A binder for this target, the SPOCS domain-containing protein from Eubacteriales, has to satisfy two kinds of surface at once. Greasy side chains (Val5, Leu8, Ala10, Ile51, Val107) lie among charged and polar ones (Glu48, Arg52, Glu105, Asp109, Gln113), and stretches of backbone near Thr3 and Leu8 offer hydrogen bonds. A side chain that suits one patch may be a poor neighbor for the next.

Target sequence: MGTKVYDLIAYSGLADTLPDYSLRTNPTFKEINVDEMLQIPEQKPDIEQIIRVIAKANILCTKIIETPVSVDATTGERVETEAVDGTILTGYKVGVLGKIDQKIEYVADEETQSVHSAHFSIPFCAHIVLPLSFTPDQGVKVIPYIEDIYALQCDNRNIFKNVTILLDVLIGN

Starting binder: NDASEEIEEALFQIYIPLLLQLLRLRRQIRKAEGEEKEALRAQYAEVAQQAEAIMKKMAENNQ

The starting design is a 63-residue minibinder that meets the target with two helices. On helix 1, Phe12, Leu19, Leu20 and Leu23 cover greasy patches, while Glu9, Arg26 and Arg27 pair with charges. Helix 2 adds Met55 and Asn62. The structures are computed models, and whether each change helps or hurts binding is likewise a computed prediction that no experiment has checked.

Each variant below changes the working design, which is the best one so far.

## Met58Trp

Met58, on helix 2 of the binder, has no steady contact with the target. The substitution puts a large aromatic ring in its place. This is predicted to be damaging, and the working design stays as it is. The model does not place the altered complex reliably, so its contacts cannot explain the result. One possibility is that the bulky ring disturbs its surroundings.

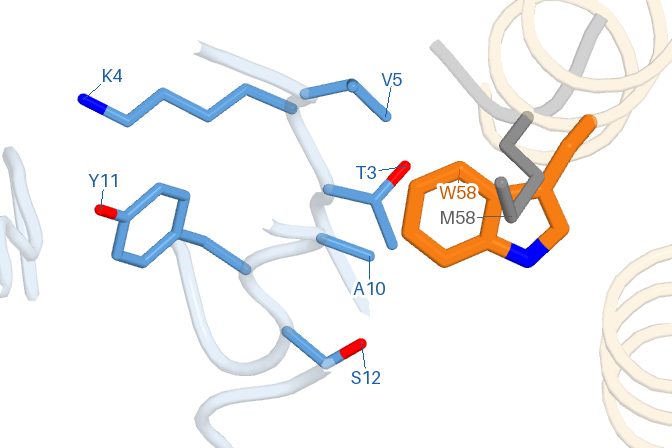
Met58Trp on the binder, with the old side chain in gray, the new one in orange and target residues including Thr3, Val5 and Ala10 in blue. Only one of the repeated predictions is pictured each time, with dashes for its possible hydrogen bonds; only those that persist from model to model count as bonds in the text.

## Glu9Arg + Arg27Ser

Both residues sit on helix 1 and carry charge. The binder's Glu9 forms a salt bridge with the target's Arg52. Arg27 forms salt bridges with Glu48 and Asp109, hydrogen-bonds to the backbone of Glu110 and packs against Gln113. The pair of substitutions is predicted to be strongly damaging and is dropped. No trustworthy placement emerges for the new side chains, but charge suggests a reason: Arg9 would bring a positive charge toward Arg52, and Ser27 has none to offer the acids. The two effects cannot be separated here.

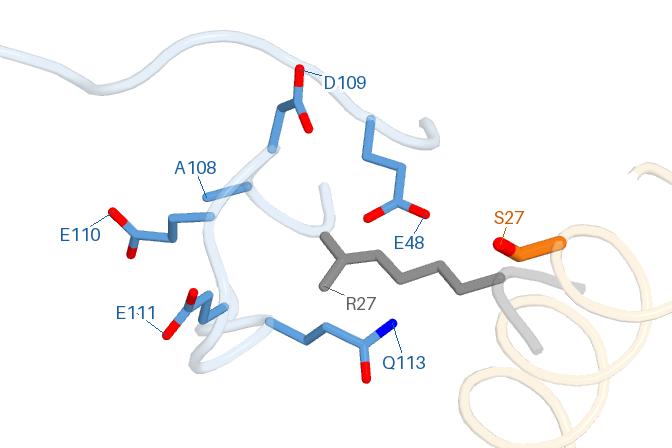
Arg27Ser on the binder, shown near the target's Glu48, Asp109, Glu110 and Gln113.

## Leu20Lys

Leu20, on helix 1, packs against the target's Val107. Lysine is longer and positively charged. The variant is predicted to be advantageous, and Lys20 enters the working design. Its side chain now hydrogen-bonds to the backbone of Gln113 and packs on that residue, while its own backbone also hydrogen-bonds to Gln113. Some contacts made by Glu8 and Arg27 disappear. A likely reason for the gain is that a polar side chain suits polar Gln113 better than leucine does.

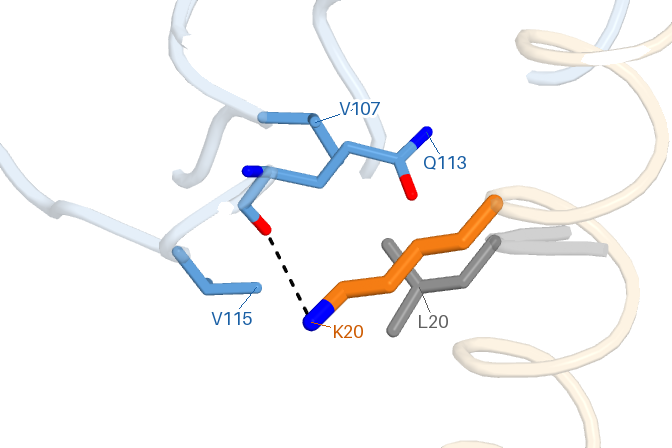
Leu20Lys on the binder, with the target's Val107, Gln113 and Val115.

## Glu9His + Leu23Phe

Glu9 still holds its salt bridge with Arg52, and Leu23 packs on Glu48, Gln49 and Val107. The variant replaces the acid with histidine and the leucine with a larger aromatic residue. Together these substitutions are predicted to be damaging, so neither is kept. Phe23 retains its predecessor's contacts and adds Ile51, whereas His9 finds no steady partner. The lost salt bridge is the likelier cause, though the pairing leaves this open.

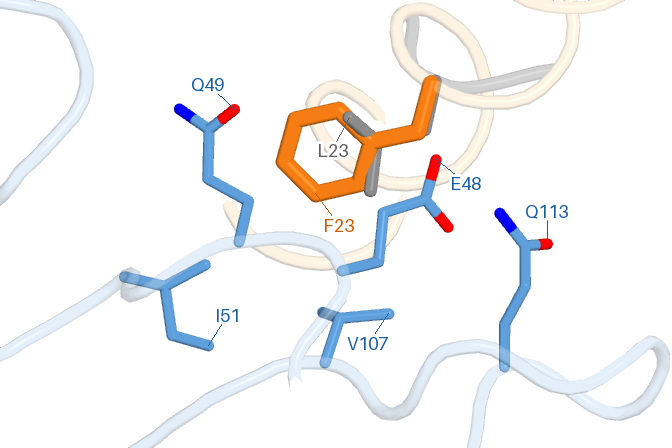
Leu23Phe on the binder, beside the target's Glu48, Gln49, Ile51 and Val107.

## Ala59Asn

Near the end of helix 2, the binder's Ala59 only grazes the target's Thr3. Asparagine adds a polar group. The predicted verdict is that the change is tolerated, with no clear gain or loss, and the working design keeps Ala59. Asn59 does hydrogen-bond to the backbone of Val5, and nearby Asn62 exchanges one hydrogen bond to Thr3 for another. The extra bond seems to bring little net benefit.

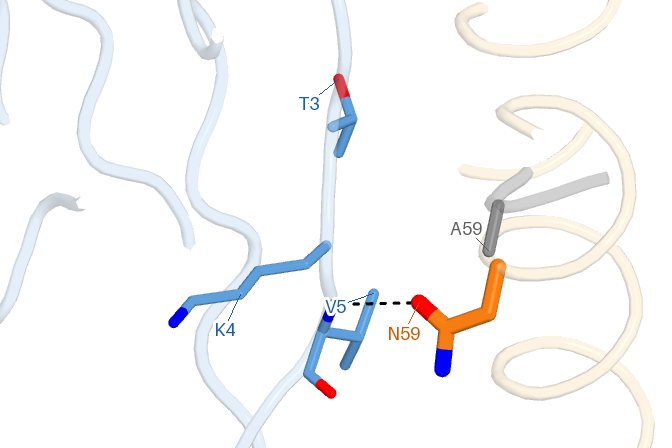
Ala59Asn on the binder, near the target's Thr3, Lys4 and Val5.

## Tyr15Lys + Leu22Lys

Tyr15 hydrogen-bonds to the backbone of the target's Leu8, and Leu22 lies at the margin of the same residue. Both become lysine. The prediction is strongly damaging, and the working design is unchanged. The contacts alone do not show why: Lys15 hydrogen-bonds to the backbone of both Leu8 and Ile51, and Lys22 packs on Leu8. Perhaps placing two positive charges in a largely greasy region costs more than these contacts return.

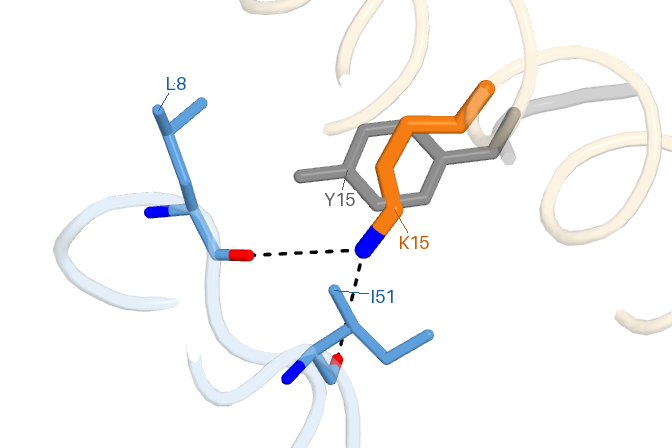
Tyr15Lys on the binder, with the target's Leu8 and Ile51.

## Tyr15Leu + Met55Lys

Here Tyr15, with its hydrogen bond to the Leu8 backbone, becomes leucine. On helix 2, Met55, which packs on the target's Val5, becomes lysine. The pair is predicted to be advantageous, and both substitutions join the working design. Leu15 has no steady target contact. Lys55 keeps the packing on Val5 and adds a hydrogen bond to the backbone of Asp7, while Arg26 gains one to Gln49. Lysine's combination of a greasy chain and a polar end may account for the gain, but the share owed to each substitution is unknown.

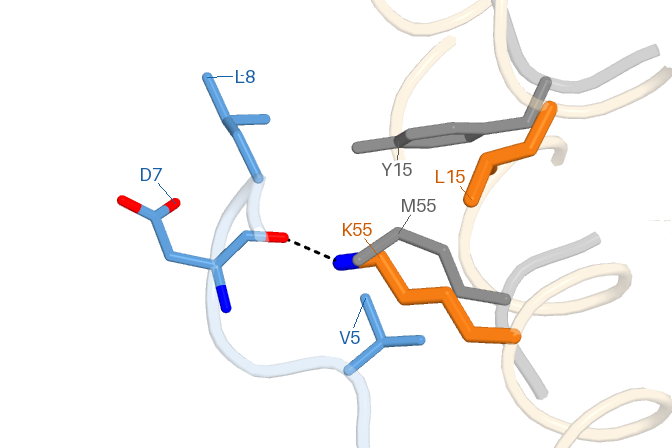
Tyr15Leu and Met55Lys on the binder, around the target's Val5, Asp7 and Leu8.

## Ser4Arg + Lys57Ala

Neither Ser4, early in helix 1, nor Lys57, on helix 2, steadily touches the target. One gains a charge and the other loses it. This variant is predicted to be tolerated, at about the level of the working design, which does not change. Arg4 forms a salt bridge with the target's Asp16 and hydrogen-bonds to the backbone of Met1, while Ala57 still touches nothing. A salt bridge at an exposed edge may add little.

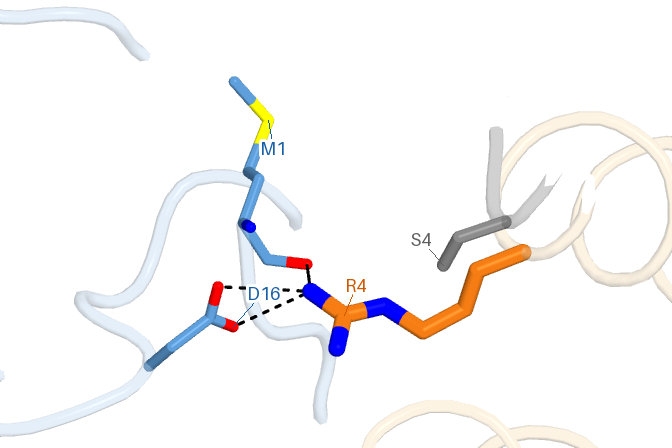
Ser4Arg on the binder, reaching toward the target's Met1 and Asp16.

## Phe12Asn

Phe12, on helix 1, packs on the target's Ile51 and Arg52. Asparagine is smaller and polar. Alone, this substitution is predicted to be damaging, and Phe12 stays. Asn12 still packs on Arg52 and hydrogen-bonds to Glu105, but it loses Ile51. Although Ile16 now packs there and Glu8 forms a salt bridge with Arg52, the exchange of a large greasy ring for a small polar group is the probable cost.

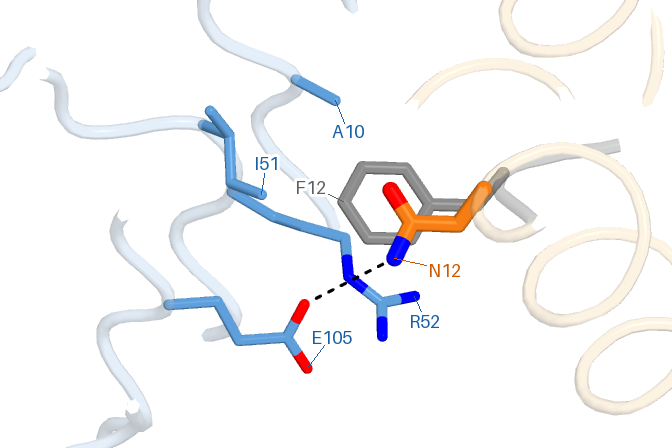
Phe12Asn on the binder, with the target's Ala10, Ile51, Arg52 and Glu105.

## Ala48Glu

Ala48 sits on helix 2, away from the target. Glutamate brings a negative charge. Binding is predicted to be essentially unaffected: the substitution is tolerated, but it is not carried forward. Glu48 of the binder, not to be confused with the target's Glu48, makes no steady contact either, which fits the neutral result.

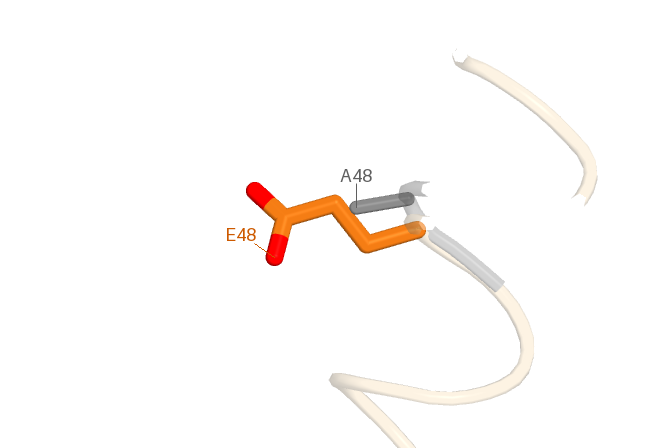
Ala48Glu on the binder, with no target residue near enough to be drawn.

## Glu8Asn + Lys57Ala

Glu8, on helix 1, hydrogen-bonds to the target's Thr3 and Ser12 and packs on Thr3. Lys57 has no steady contact. The variant makes the first residue neutral and shortens the second. Taken together, the changes are predicted to be tolerated, and the working design remains in place. Asn8 merely skims Thr3, and Ala57 is as isolated as Lys57 was. The contacts lost at position 8 therefore appear to matter little in this setting.

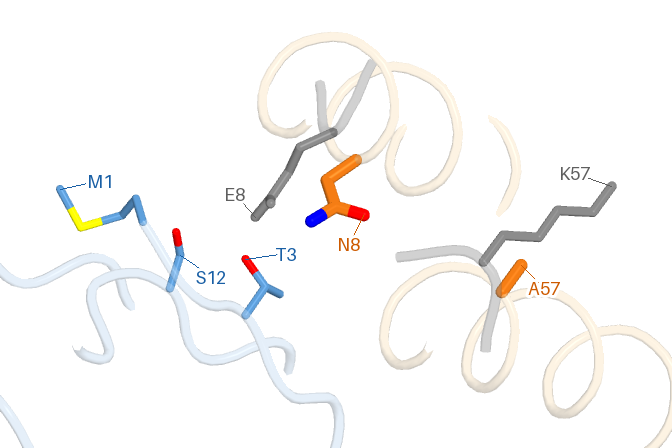
Glu8Asn and Lys57Ala on the binder, near the target's Met1, Thr3 and Ser12.

## Asn62Thr

Close to the end of helix 2, Asn62 packs on the target's Thr3. Threonine is of similar size and still polar. As predicted, the swap is tolerated without a clear advantage, so Asn62 is retained. Thr62 packs on Gly2 as well as Thr3. So similar a side chain probably changes little.

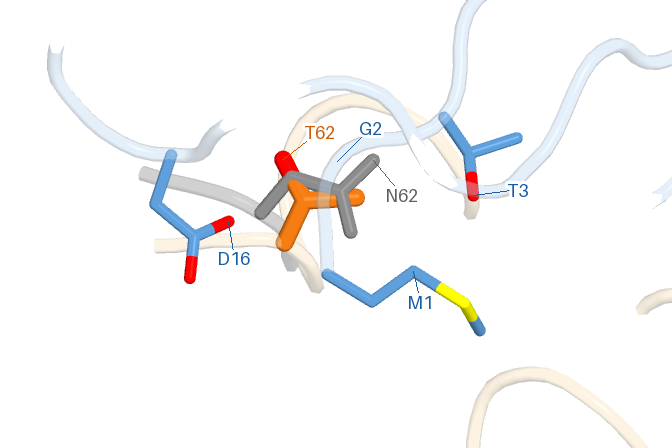
Asn62Thr on the binder, by the target's Met1, Gly2, Thr3 and Asp16.

## Arg24Gly + Arg26Leu

On helix 1, Arg24 hydrogen-bonds to and packs on the target's Gln113, while Arg26 hydrogen-bonds to Gln49. The variant removes one side chain altogether and makes the other greasy. It is predicted to be strongly damaging, and both arginines stay. Neither Gly24 nor Leu26 makes a steady contact. Losing two polar anchors at once is a plausible reason, with their separate weights unresolved.

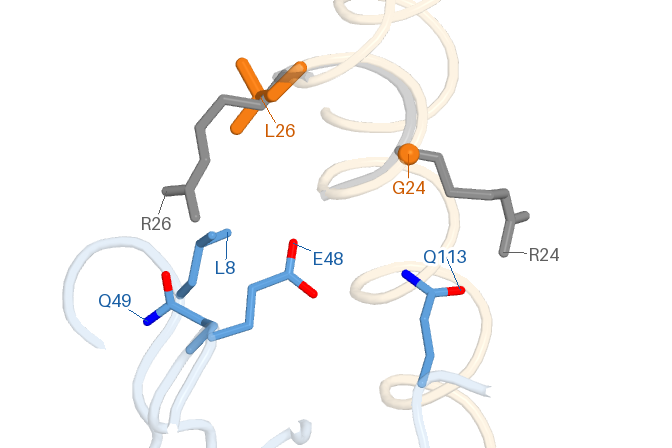
Arg24Gly and Arg26Leu on the binder, with the target's Leu8, Glu48, Gln49 and Gln113.

## Arg26Gln + Asn62Leu

Arg26 again starts with its hydrogen bond to Gln49, and Asn62 with its packing on Thr3. Glutamine keeps polarity but not charge, whereas leucine is greasy. The combination is predicted to be damaging and is set aside. Gln26 makes only slight contact with Leu8, and Leu62 has no steady partner. The loss of both original contacts may explain the result, without showing which matters more.

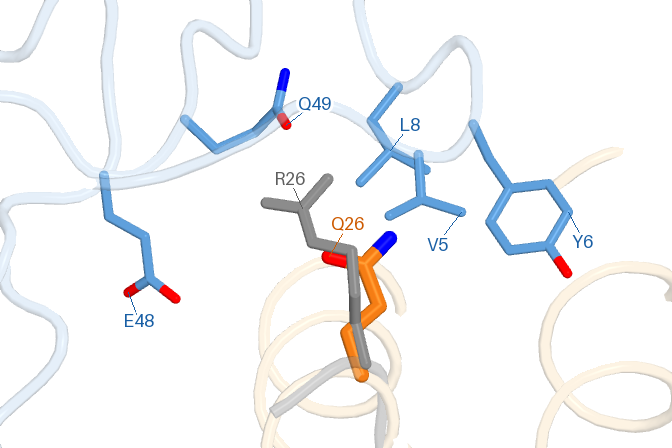
Arg26Gln on the binder, near the target's Leu8, Glu48 and Gln49.

## Leu19Ile + Ala59Asn

Leu19, on helix 1, packs on the target's Leu8 and Ile51, and Ala59 has no steady contact. Isoleucine is a greasy residue of the same size but different shape, and asparagine is polar. This pair is predicted to be strongly advantageous, and both substitutions enter the working design. Ile19 keeps the same two neighbors, and Asn59 touches nothing steadily. The change lies elsewhere: the binder shifts, Ile16 packs on Ile51, Leu23 reaches Val5, and Tyr44 hydrogen-bonds to the backbone of Thr3. Arg26 and Lys55 each lose a hydrogen bond. Better greasy coverage may drive the gain, but the credit cannot be divided.

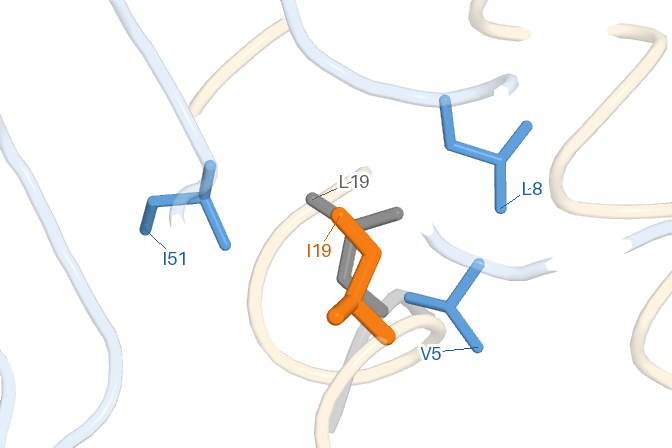
Leu19Ile on the binder, with the target's Val5, Leu8 and Ile51.

## Lys20His + Arg27Lys

Lys20 holds Gln113 through packing and hydrogen bonds, and Arg27 forms a salt bridge with the target's Glu48. Both substitutions are predicted to be strongly damaging in combination, and the working design keeps its originals. Surprisingly, the direct contacts survive: His20 still bonds to Gln113 and also packs on Val107, while Lys27 keeps the salt bridge. But the binder shifts, losing the contacts of Ile16 with Ile51, Leu23 with Val5 and Tyr44 with Thr3. Those losses offer a possible reason.

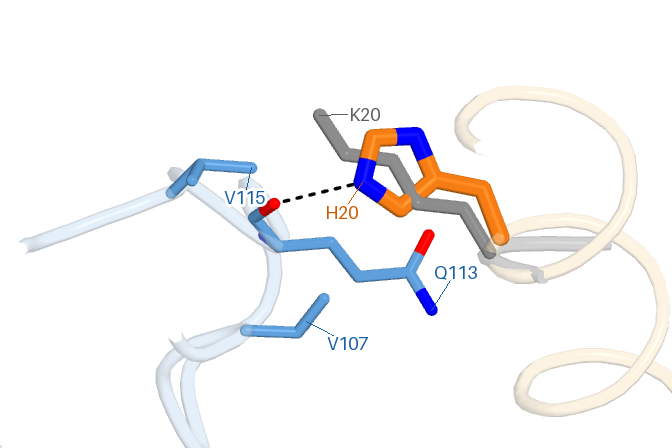
Lys20His on the binder, beside the target's Val107, Gln113 and Val115.

## Glu9Phe + Asn62Phe

Glu9 forms its salt bridge with Arg52, whereas Asn62 now has no steady contact. Both become large aromatics. The variant is predicted to be damaging and goes no further. Phe62 packs on Gly2, Thr3 and Leu14, but Phe9 finds no steady partner. Glu8 takes over a salt bridge with Arg52, yet the binder shifts and Leu23, Tyr44 and Ala51 lose contacts. New packing at the edge apparently does not make up for this.

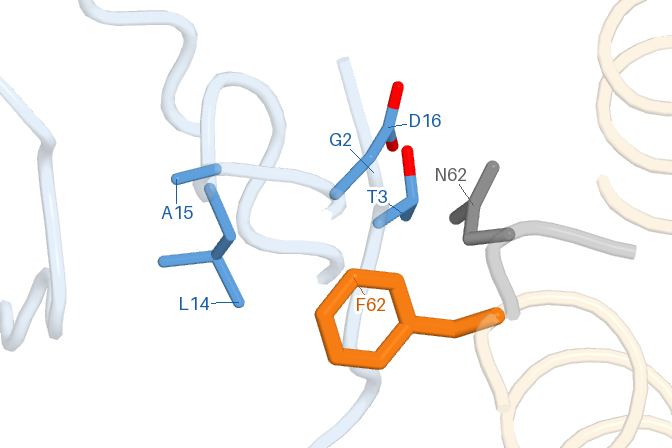
Asn62Phe on the binder, with the target's Gly2, Thr3, Leu14 and Asp16.

## Phe12Met + Lys20Asn

Phe12 packs on Ala10, Ile51 and Arg52, and Lys20 grips Gln113. Methionine is greasy but lacks the ring, while asparagine is short and uncharged. The prediction for the pair is strongly damaging, and neither is adopted. Met12 keeps only Arg52. Asn20 still packs on Gln113 and bonds to it through its backbone, but its side chain no longer hydrogen-bonds there. Reduced greasy contact and a shorter polar reach are both plausible causes.

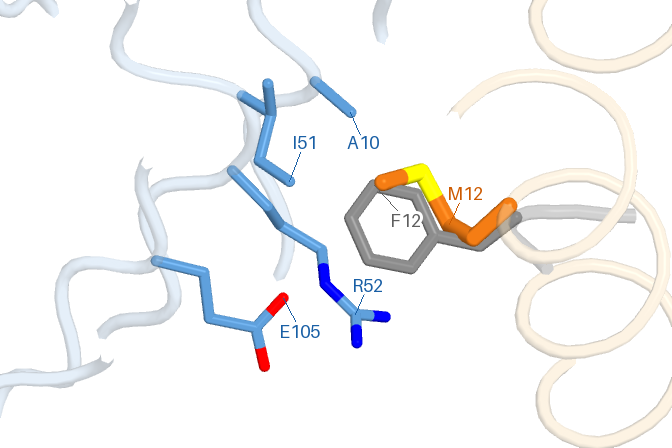
Phe12Met on the binder, near the target's Ala10, Ile51, Arg52 and Glu105.

## Ser4Arg

Ser4 still has no steady target contact, and arginine is now introduced without any partner substitution. In this working design it is predicted to be strongly damaging, so Ser4 remains. Arg4 forms a salt bridge with Asp16, as before, but the binder shifts. Leu23 loses Val5, Tyr44 loses its bond to the Thr3 backbone, and Ala51 loses Leu8. One new charge pair may not repay those losses.

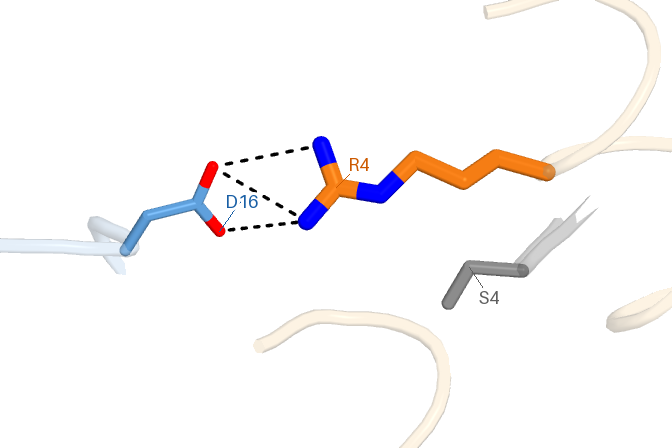
Ser4Arg on the binder, with the target's Asp16.

## The final design

The best design overall carries Tyr15Leu, Leu19Ile, Leu20Lys, Met55Lys and Ala59Asn. It is predicted to be far better than the starting design.

Final binder: NDASEEIEEALFQILIPLIKQLLRLRRQIRKAEGEEKEALRAQYAEVAQQAEAIKKKMNENNQ

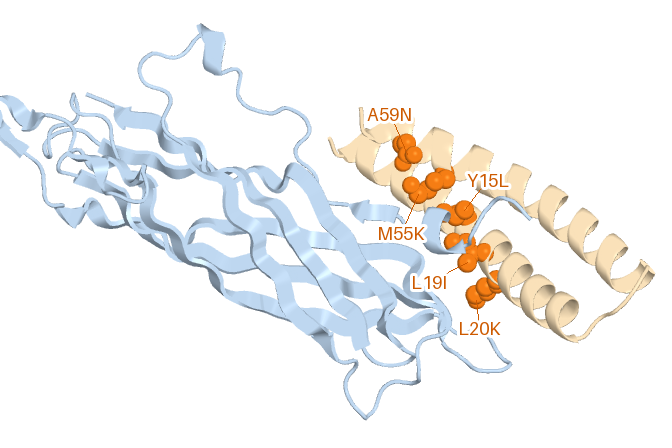
The whole final complex, with the target in pale blue, the binder in pale orange and the side chains that differ from the start as orange spheres.

## What this target wants from a binder

The predictions favor a greasy core on helix 1. Phe12 should stay large and aromatic: asparagine alone is damaging there, and methionine fares badly in a pair. Ile16, Ile19 and Leu23 extend the cover over Leu8, Ile51, Val5 and Val107. Isoleucine at 19 belongs to a strongly favorable pair, so its own contribution is uncertain.

Around that core, charge and polarity need to match. Every variant that removes Glu9, the partner of Arg52, is damaging, though always alongside another change. Arg24, Arg26 and Arg27 also look worth keeping, again on evidence from pairs. Lysine at 20 has the clearest support, because it is advantageous on its own; histidine and asparagine there appear only in damaging pairs. At 15, leucine belongs to a favorable pair and lysine to a strongly damaging one.

Helix 2 supports the interface through Tyr44, Ala51, Glu52 and Lys55. Position 62 tolerates threonine, while leucine and phenylalanine there occur only in damaging pairs. Positions 48 and 57 seem to have little influence, but tryptophan at 58 is best avoided.

Finally, a new contact is not automatically a gain. Arginine at 4 makes the same salt bridge in a tolerated variant and in a strongly damaging one. What the predictions favor is a substitution that leaves the rest of the interface in place, and a change tolerated in one design deserves retesting in the next.